Fitting a nanobody to an acidic site on a CxxH/CxxC protein

The chemical problem at this site was how to hold a surface that is largely loop and crowded with glutamates, with prolines and a few hydrophobic side chains among them. Carboxylates are costly to take out of water, so a binder has to cover the nonpolar patches while accommodating the charges next door. The target was a CxxH/CxxC protein from Shouchella clausii, possibly a single domain of it.

Target sequence: MARLNCKCGELLTNSLSPNNIELVVYTDEEWDDIINQAEKIDPLSIPEPRYEVWRCPKCERIYVFKEGEDGPYKTYILEK

Starting nanobody: QVQLQESGGGLVQAGGSLRLSCVASGRPFGVRARVWFRQAPGKERKFVAAIDRSYIRLAESVKGRFTISRDNAKNTVHLQMNSLKPEDTAVYYCHSYDWWLKINYWGKGTQVTVSS

The predicted pose of the binder on its target:
């Protein structure tokens, strides 16, 4: 996903690298598997997260994307 | 599954430039790490460049001449090759590894020929 219009009106894009939109998220078990591959970890050996997760920097909504779908799979909003 | 397709190869004179592209398709999310290898006739495949988000690694033999970049909107990685030398002549392959599935993905390769 290259862009998303957030419900707050902010245009989210991952065209820049690094960016402040994409979150790199692993479960604790996934992270344990990653960091225990070797004594020293090549940054290129760190796998792509299984879920793509974006956070709007303005309103802090979180969007989770699922393989094969055009839009977010789930949207989470900050409770007040 | 991921499918990788290279393009942009061709014949160029020494000192010239070429821009290779590797498009990934088949998975909805972009393949994060993308690696270029090259194989000269009768030689083993050698690492050229890799990109993973903002992390970049270049083989020593191409530093200062090649750059690598990613267009996330098109799920495409580019290899800009400047100041080409006859030694750069090879088939260039795009590669990615899916850690979770333990699967290597390779493109069919694109021929780069640098004449003196």
């Amino acid at each position: 996903m290259a862009r998303l219009n957030c419900k707050c009106g902010e245009l989210l894009t991952n065209s820049l690298s690094p960016n402040n939109i994409e979150l790199v998220v692993y479960t604790d078990e996934e992270w344990d598997d990653i960091i225990n591959q070797a004594e020293k970890i090549d940054p290129l050996s760190i796998p792509e997260p299984r879920y793509e997760v974006w956070r709007c920097p303005k309103c802090e909504r979180i969007y989770v994307f699922k393989e094969g779908e055009d839009g977010p799979y789930k949207t989470y909003i900050l409770e007040k | 599954q991921v499918q990788l397709q290279e393009s942009g190869g061709g014949l160029v004179q020494a000192g010239g430039s070429l821009r290779l592209s590797c498009v990934a398709s088949g998975r909805p999310f972009g393949v994060r790490a993308r690696v270029w290898f090259r194989q000269a006739p009768g030689k083993e495949r050698k690492f050229v460049a890799a990109i993973d988000r903002s992390y970049i690694r270049l083989a020593e033999s191409v530093k200062g001449r090649f750059t690598i970049s990613r267009d996330n909107a098109k799920n495409t990685v580019h290899l800009q090759m400047n100041s080409l030398k006859p030694e750069d002549t090879a088939v260039y392959y795009c590669h990615s590894y899916d850690w979770w599935l333990k699967i290597n993905y390779w493109g069919k390769g694109t021929q780069v020929t640098v004449s003196s």

Every structure and binding effect described here came from computation, and none was measured. Residues are numbered sequentially along each chain, without an antibody numbering scheme.

At the start, the binder's CDR1 lay against the target's Glu48, Glu52 and the stretch from Phe65 to Gly68. CDR2 covered target Pro43 and Leu44 and paired arginines with Glu22 and Asp42, while two CDR3 tryptophans flanked target Pro47. A script chose the mutations, and each design was compared with the best so far, which I will call the working design.

Design 1. With P28T in CDR1, binding was predicted to improve. The binder's proline had simply rested against target Glu67 and Gly68, whereas threonine hydrogen-bonded to Glu67 through both backbone and side chain. Proline has no amide hydrogen to donate, so the gain probably came from offering donors to an acidic loop. This became the working design.

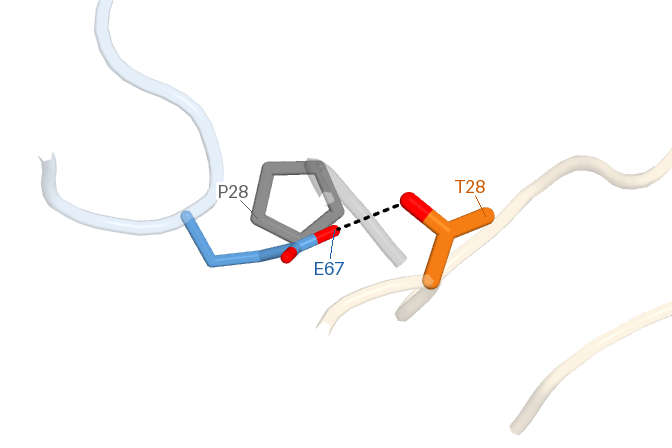
P28T beside target Glu67, with the old binder laid onto the new pose, the old side chain in gray, the new one in orange and target residues in blue. These views use one predicted model apiece and draw its polar contacts as dashes; the text goes by what most predictions agree on, which may be fewer bonds.

Design 2. We checked R53H, in CDR2, and it looked like a downgrade in predicted binding. The binder's Arg53 had formed salt bridges with target Glu22 and Glu48. Histidine managed only a hydrogen bond to Glu48, and neighboring binder Ser54 lost its contact with target Ser17. A shorter, mostly neutral side chain was presumably a poor substitute between these carboxylates, and we kept arginine.

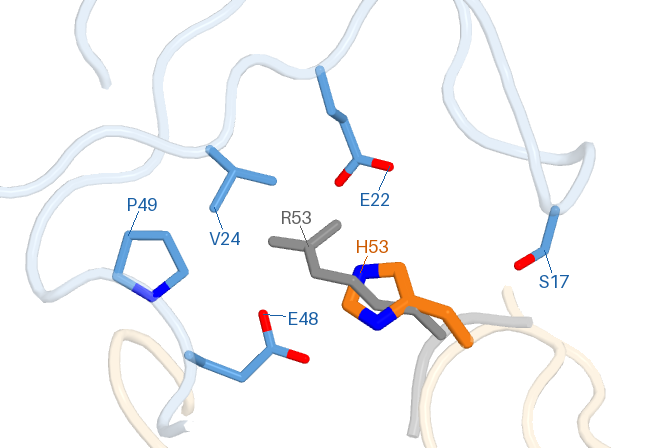
R53H with target Ser17, Glu22, Val24, Glu48 and Pro49.

Design 3. Swapping in F29E left a weaker binder, by prediction. The binder's Phe29, in CDR1, had lain against target Glu52, Phe65, Lys66 and Glu67, with a backbone hydrogen bond to Glu67. The glutamate version could not be placed reliably, so its contacts were unknown. Losing a ring and adding negative charge among glutamates would be a plausible cause. Phenylalanine stayed.

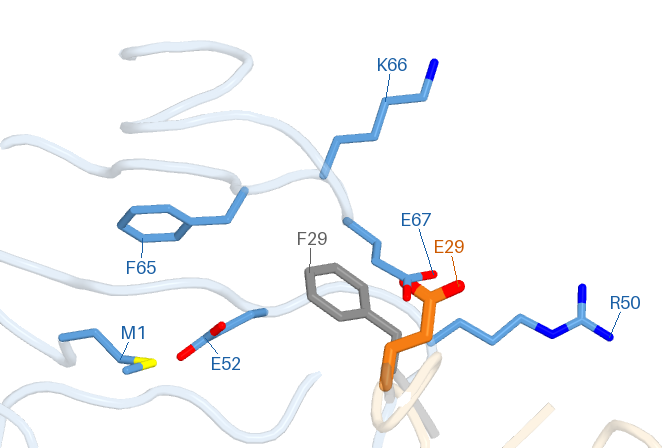
F29E with target Met1, Arg50, Glu52, Phe65, Lys66 and Glu67.

Design 4. With G26A in CDR1, computed binding was essentially untouched. Glycine had only grazed target Glu67, and alanine found no lasting partner. Elsewhere, binder Trp99 lost contact with target Ile34. An extra methyl group at the rim apparently had little to offer, and the working design stood.

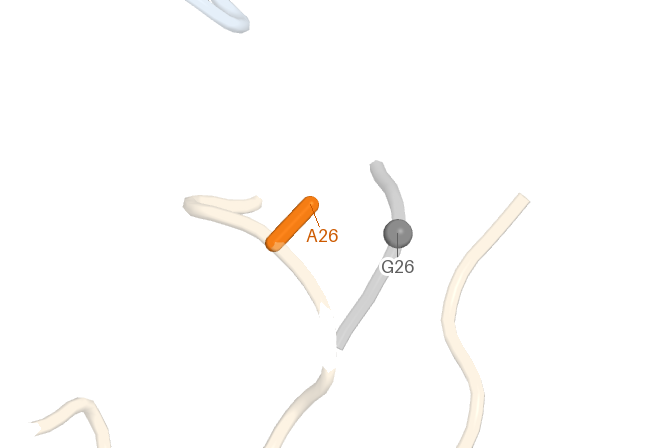
G26A, with no target residue close enough to be drawn.

Design 5. R27Y, the next position along, looked like a wash in the model. Arginine had scarcely reached target Glu67, while tyrosine settled against it. Meanwhile binder Phe29 exchanged target Phe65 and Lys66 for Arg50 and Tyr51. The loop seemed to have traded one set of contacts for another, and we did not carry the mutation forward.

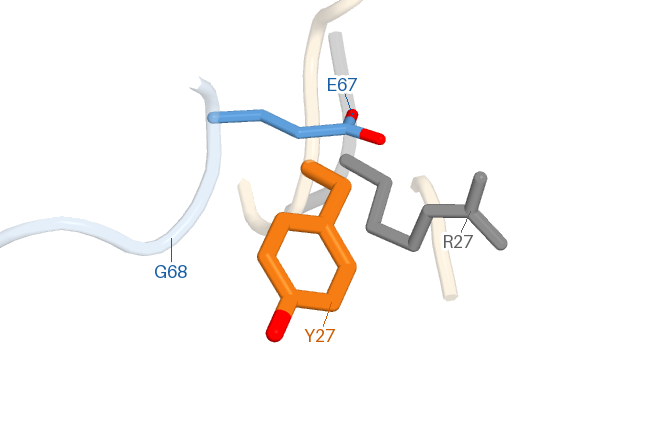
R27Y with target Glu67 and Gly68.

Design 6. Putting in R32K, also in CDR1, gave a binder expected to be about equally good. Arginine had only brushed target Glu48 in the working design; lysine lay against it and hydrogen-bonded to the Ile46 backbone. In CDR3, binder Trp99 moved from target Asp33 and Ile34 to Ser45 and Ile46, and binder Trp100 gained a hydrogen bond to the target's Pro49 backbone. The charge was conserved and the rearrangements apparently balanced, so Arg32 remained.

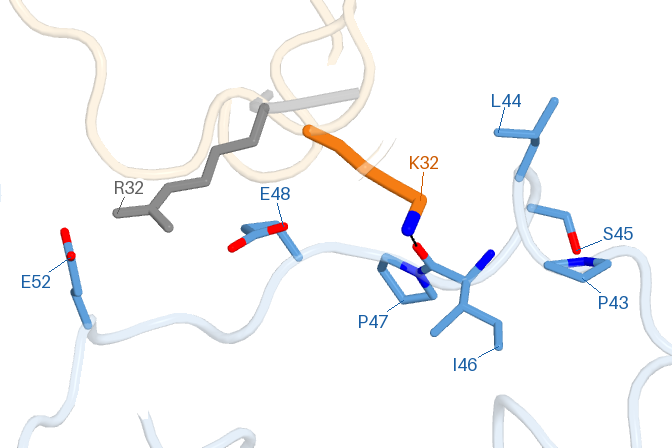
R32K with target Pro43 through Glu48, and Glu52.

Design 7. When G30E, Y55V and W100F were made together, one in each CDR, predicted binding was severely compromised, and no trustworthy pose emerged. The binder's Gly30 had sat just by target Glu48 and Pro49, and its Tyr55 had covered Pro43 and Leu44. Its Trp100 had contacted target Tyr26, Glu30, Ile34, Pro47 and Arg50 and hydrogen-bonded to the Glu48 backbone. The design added an acid near an acid, shrank a hydrophobic contact and removed the indole NH. Any of these could have hurt, and we discarded all three.

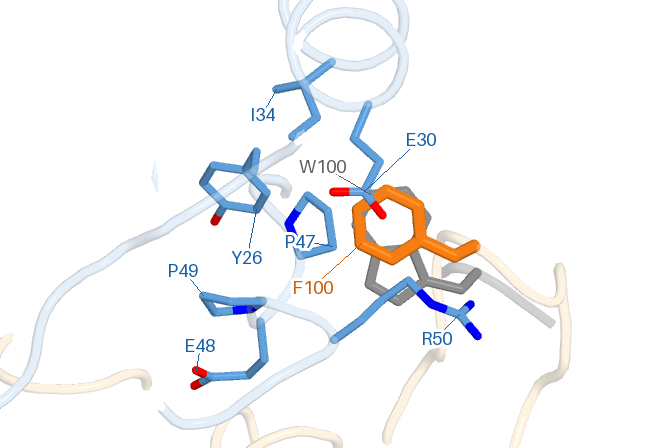
W100F with target Tyr26, Glu30, Ile34 and Pro47 through Arg50.

Design 8. The combination of G26E, T28F and S54E came out as a computed downgrade. The binder's Phe28 leaned on target Glu67 without threonine's hydrogen bonds. Its Glu26 had no stable partner, and its Glu54 hardly reached target Ser17, against which serine had rested. Binder Trp99 also let go of target Asp33 and Ile34. Lost hydrogen bonds and added negative charge were both reasonable suspects, but could not be separated. The working design was unchanged.

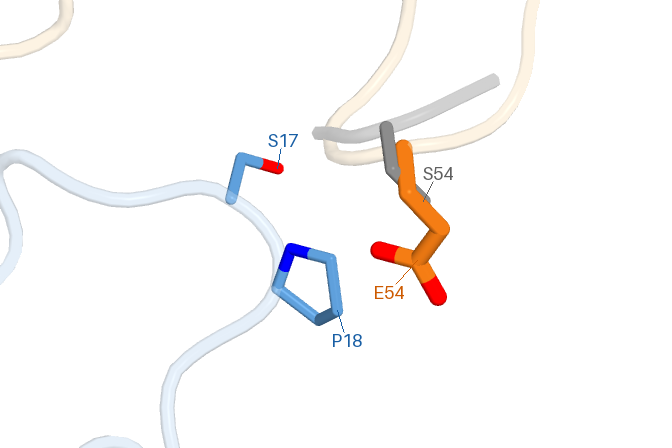
S54E with target Ser17 and Pro18.

Design 9. Swapping in T28S, F29W and R53G left a binder predicted to be weaker, with a pose too uncertain to interpret. Serine kept the hydroxyl that had faced target Glu67, tryptophan enlarged the ring that had lain by Phe65, and glycine removed the side chain that had bridged Glu22 and Glu48. That last loss echoed design 2, although it was not isolated here. None was kept.

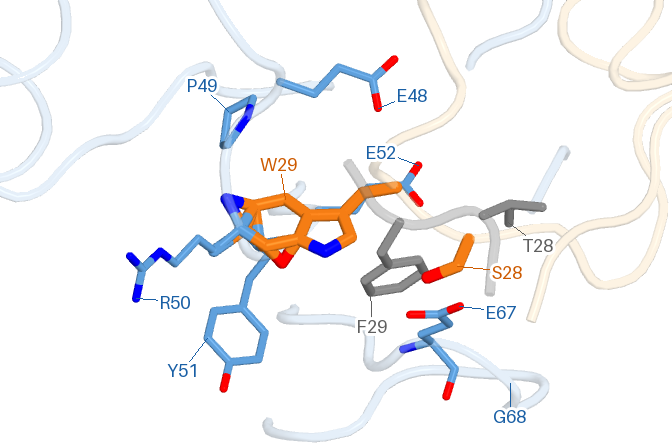
F29W and T28S with target Glu48 through Glu52, Glu67 and Gly68.

Design 10. With Y55F in CDR2, the expected binding hardly moved. Phenylalanine covered target Pro43 and Leu44 just as tyrosine had, suggesting that the ring did the work on this nonpolar patch and the hydroxyl was dispensable. With nothing gained, we retained tyrosine.

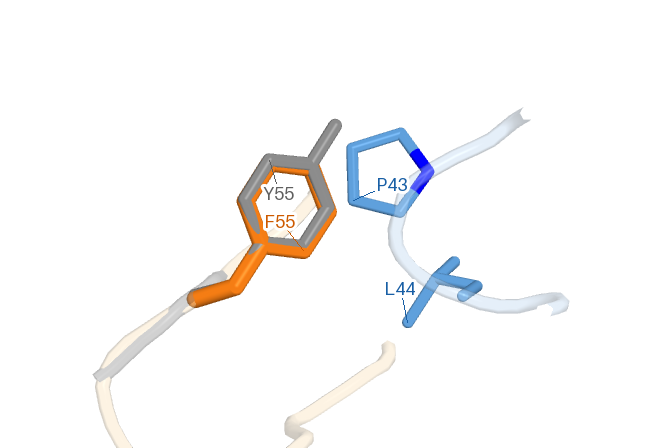
Y55F with target Pro43 and Leu44.

Design 11. R27Y, R32Y and R57W together looked like a major downgrade in the calculation, which yielded no dependable pose. The binder's Arg27 and Arg32 had only skimmed target Glu67 and Glu48, but its Arg57, in CDR2, had formed a salt bridge with Asp42 and lain against Leu44. R27Y alone had been neutral, which pointed to the other mutations or to the combined exchange of positive charges for bulky rings. We set this design aside.

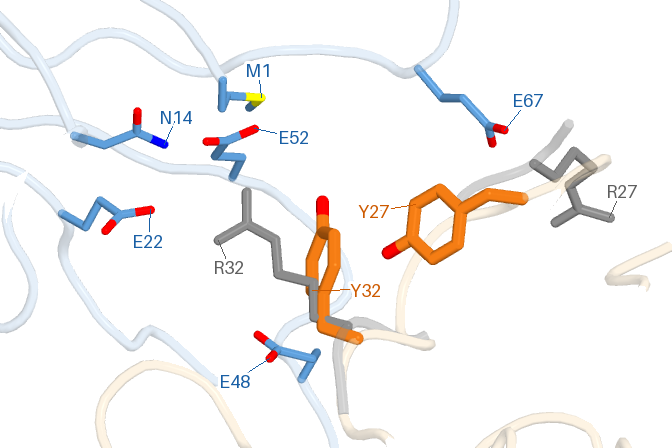
R32Y and R27Y with target Met1, Asn14, Glu22, Glu48, Glu52 and Glu67.

Design 12. R57Y on its own left a far weaker binder in the prediction, again without a convincing pose. Tyrosine could not reproduce the salt bridge to target Asp42, and its large, rigid ring may have fitted badly beside Leu44. This design could not distinguish charge from shape, and Arg57 stayed for the next round.

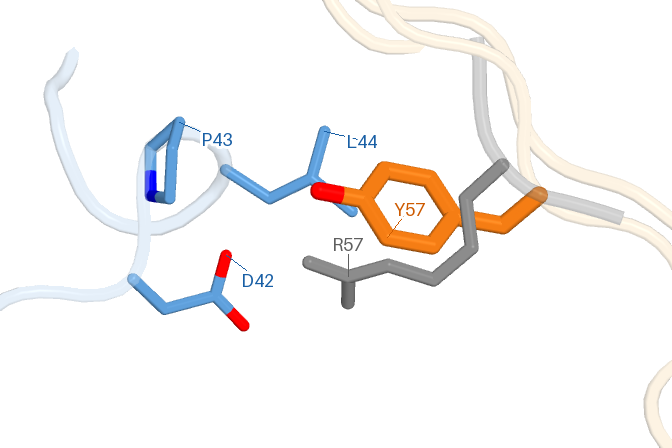
R57Y with target Asp42, Pro43 and Leu44.

Design 13. With D52N in CDR2, modelled binding improved. The binder's aspartate had sat close to the like charge of target Glu48. Asparagine hydrogen-bonded to the backbone of target Pro43 and Ile46 and touched Leu44. Binder Phe29 also picked up target Arg50, while binder Ser54 lost Ser17. Since the side chains are nearly the same size, relief of repulsion was a likely explanation, perhaps helped by the new hydrogen bonds. This became the working design.

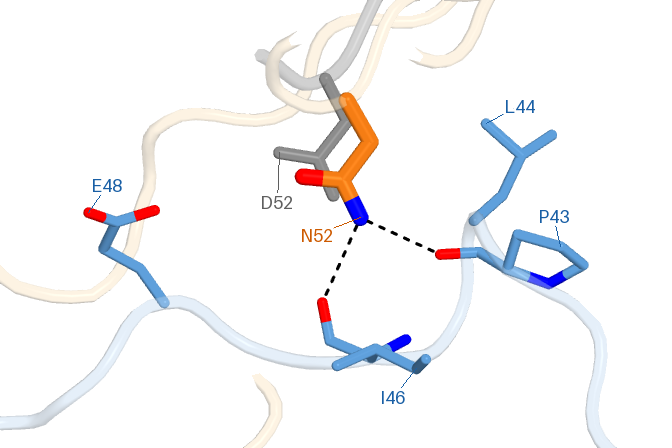
D52N with target Pro43, Leu44, Ile46 and Glu48.

Design 14. We checked G26N, V31L and L101K together, and they looked like a predicted upgrade. In CDR1, Leu31 reached target Glu52, where valine had only grazed Glu48. The binder's Asn26 remained marginal, and its Lys101, in CDR3, had no consistent partner, like the leucine before it. Binder Thr28 gained packing against target Glu67, but Phe29 lost target Arg50 and Phe65, Arg32 lost a salt bridge to target Glu22, and Asp98 came near target Glu48. These mixed contacts did not clearly explain the gain, though a more favorable overall charge may have helped. All three mutations were carried forward.

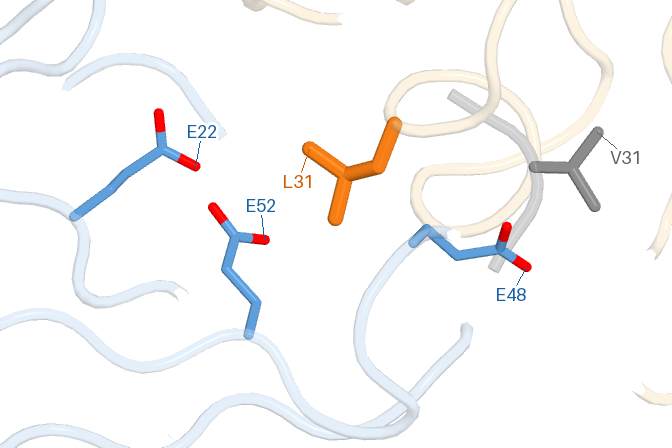
V31L with target Glu22, Glu48 and Glu52, the old binder laid onto the new pose.

Design 15. Swapping in N52L, R57H and W99S gave a binder computed to be stronger. Leu52 kept the contact with target Leu44 without asparagine's hydrogen bonds, and His57 gave up the Asp42 salt bridge and only brushed Leu44. Trp99 had contacted target Asp33, Ile34, Gln37 and Pro47; serine kept Pro47 and hydrogen-bonded to Glu48 through backbone and side chain. Binder Trp100 lost target Tyr26 and Ile34, while in CDR1 Asn26 reached target Gly68 and Arg27 engaged target Glu69 and the Asp70 backbone. No single mutation could take the credit, but the Asp42 salt bridge was evidently dispensable here, hinting that bulk had contributed to the losses with tyrosine and tryptophan at 57. This became the working design.

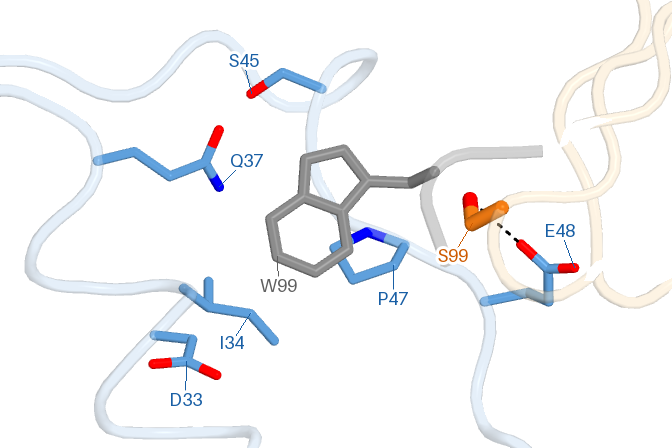
W99S with target Asp33, Ile34, Gln37, Ser45, Pro47 and Glu48.

Design 16. With R53I, predicted binding was compromised. Arginine had paired with target Glu22 and lain against Val24, whereas isoleucine touched Pro18. Binder Phe29 gained target Glu48, Pro49 and Tyr51, but Asn26 and Arg27 lost their recently acquired contacts. As with histidine, giving up the long, positive side chain seemed costly, so we kept Arg53.

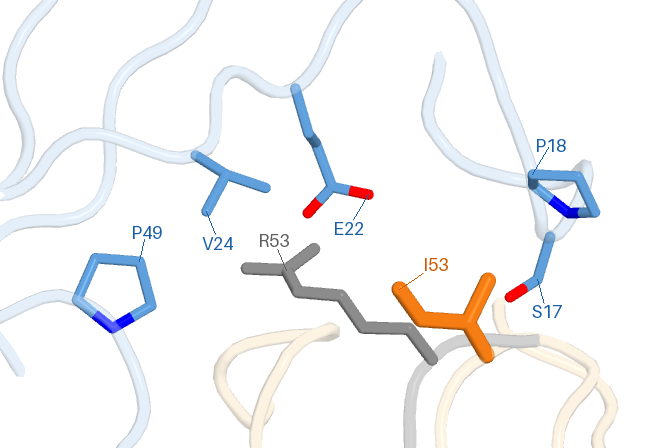
R53I with target Ser17, Pro18, Glu22, Val24 and Pro49.

The best overall was therefore design 15, which differed from the start by G26N, P28T, V31L, D52L, R57H, W99S and L101K. It was predicted to bind far better than the starting nanobody, and its modelled interface was of high confidence.

Final sequence: QVQLQESGGGLVQAGGSLRLSCVASNRTFGLRARVWFRQAPGKERKFVAAILRSYIHLAESVKGRFTISRDNAKNTVHLQMNSLKPEDTAVYYCHSYDSWKKINYWGKGTQVTVSS

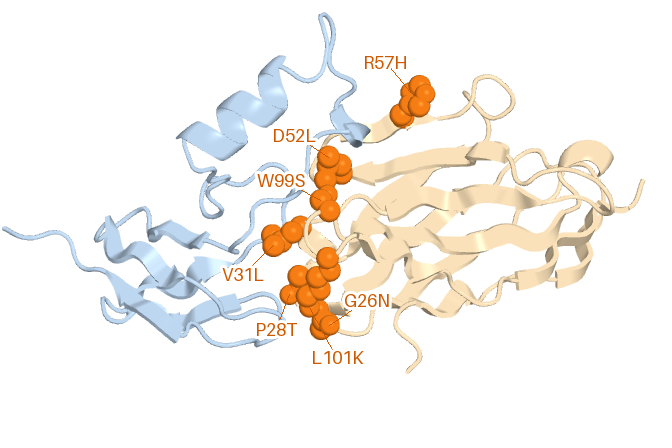
The whole final complex, with the target in pale blue, the binder in pale orange and the side chains that differ from the start as orange spheres.

So what did this target want? The predictions favored positive charges and hydrogen-bond donors facing its acids. The best-supported were the binder's Arg53, paired with target Glu22, and Thr28, beside target Glu67 and Gly68. In the final model, binder Arg27 also paired with target Glu52 and Asp70, Arg32 with Glu48 and Glu67, and Lys101 with Glu67, while Ser99 hydrogen-bonded to Glu48. Those roles were less well tested, and tyrosine at 27 and lysine at 32 had each been neutral earlier.

For the nonpolar patches, the predictions favored an aromatic ring at binder position 55 over target Pro43 and Leu44, an uncharged residue at 52 beside Leu44, and retaining Trp100 against Pro47 and Arg50, although that tryptophan was never changed alone. They argued against acids at binder positions 29 and 52, large aromatics at 57 and replacing Arg53. Binder Asp98, still close to target Glu48 and Glu67, remained an untested exception to the preference for keeping like charges apart.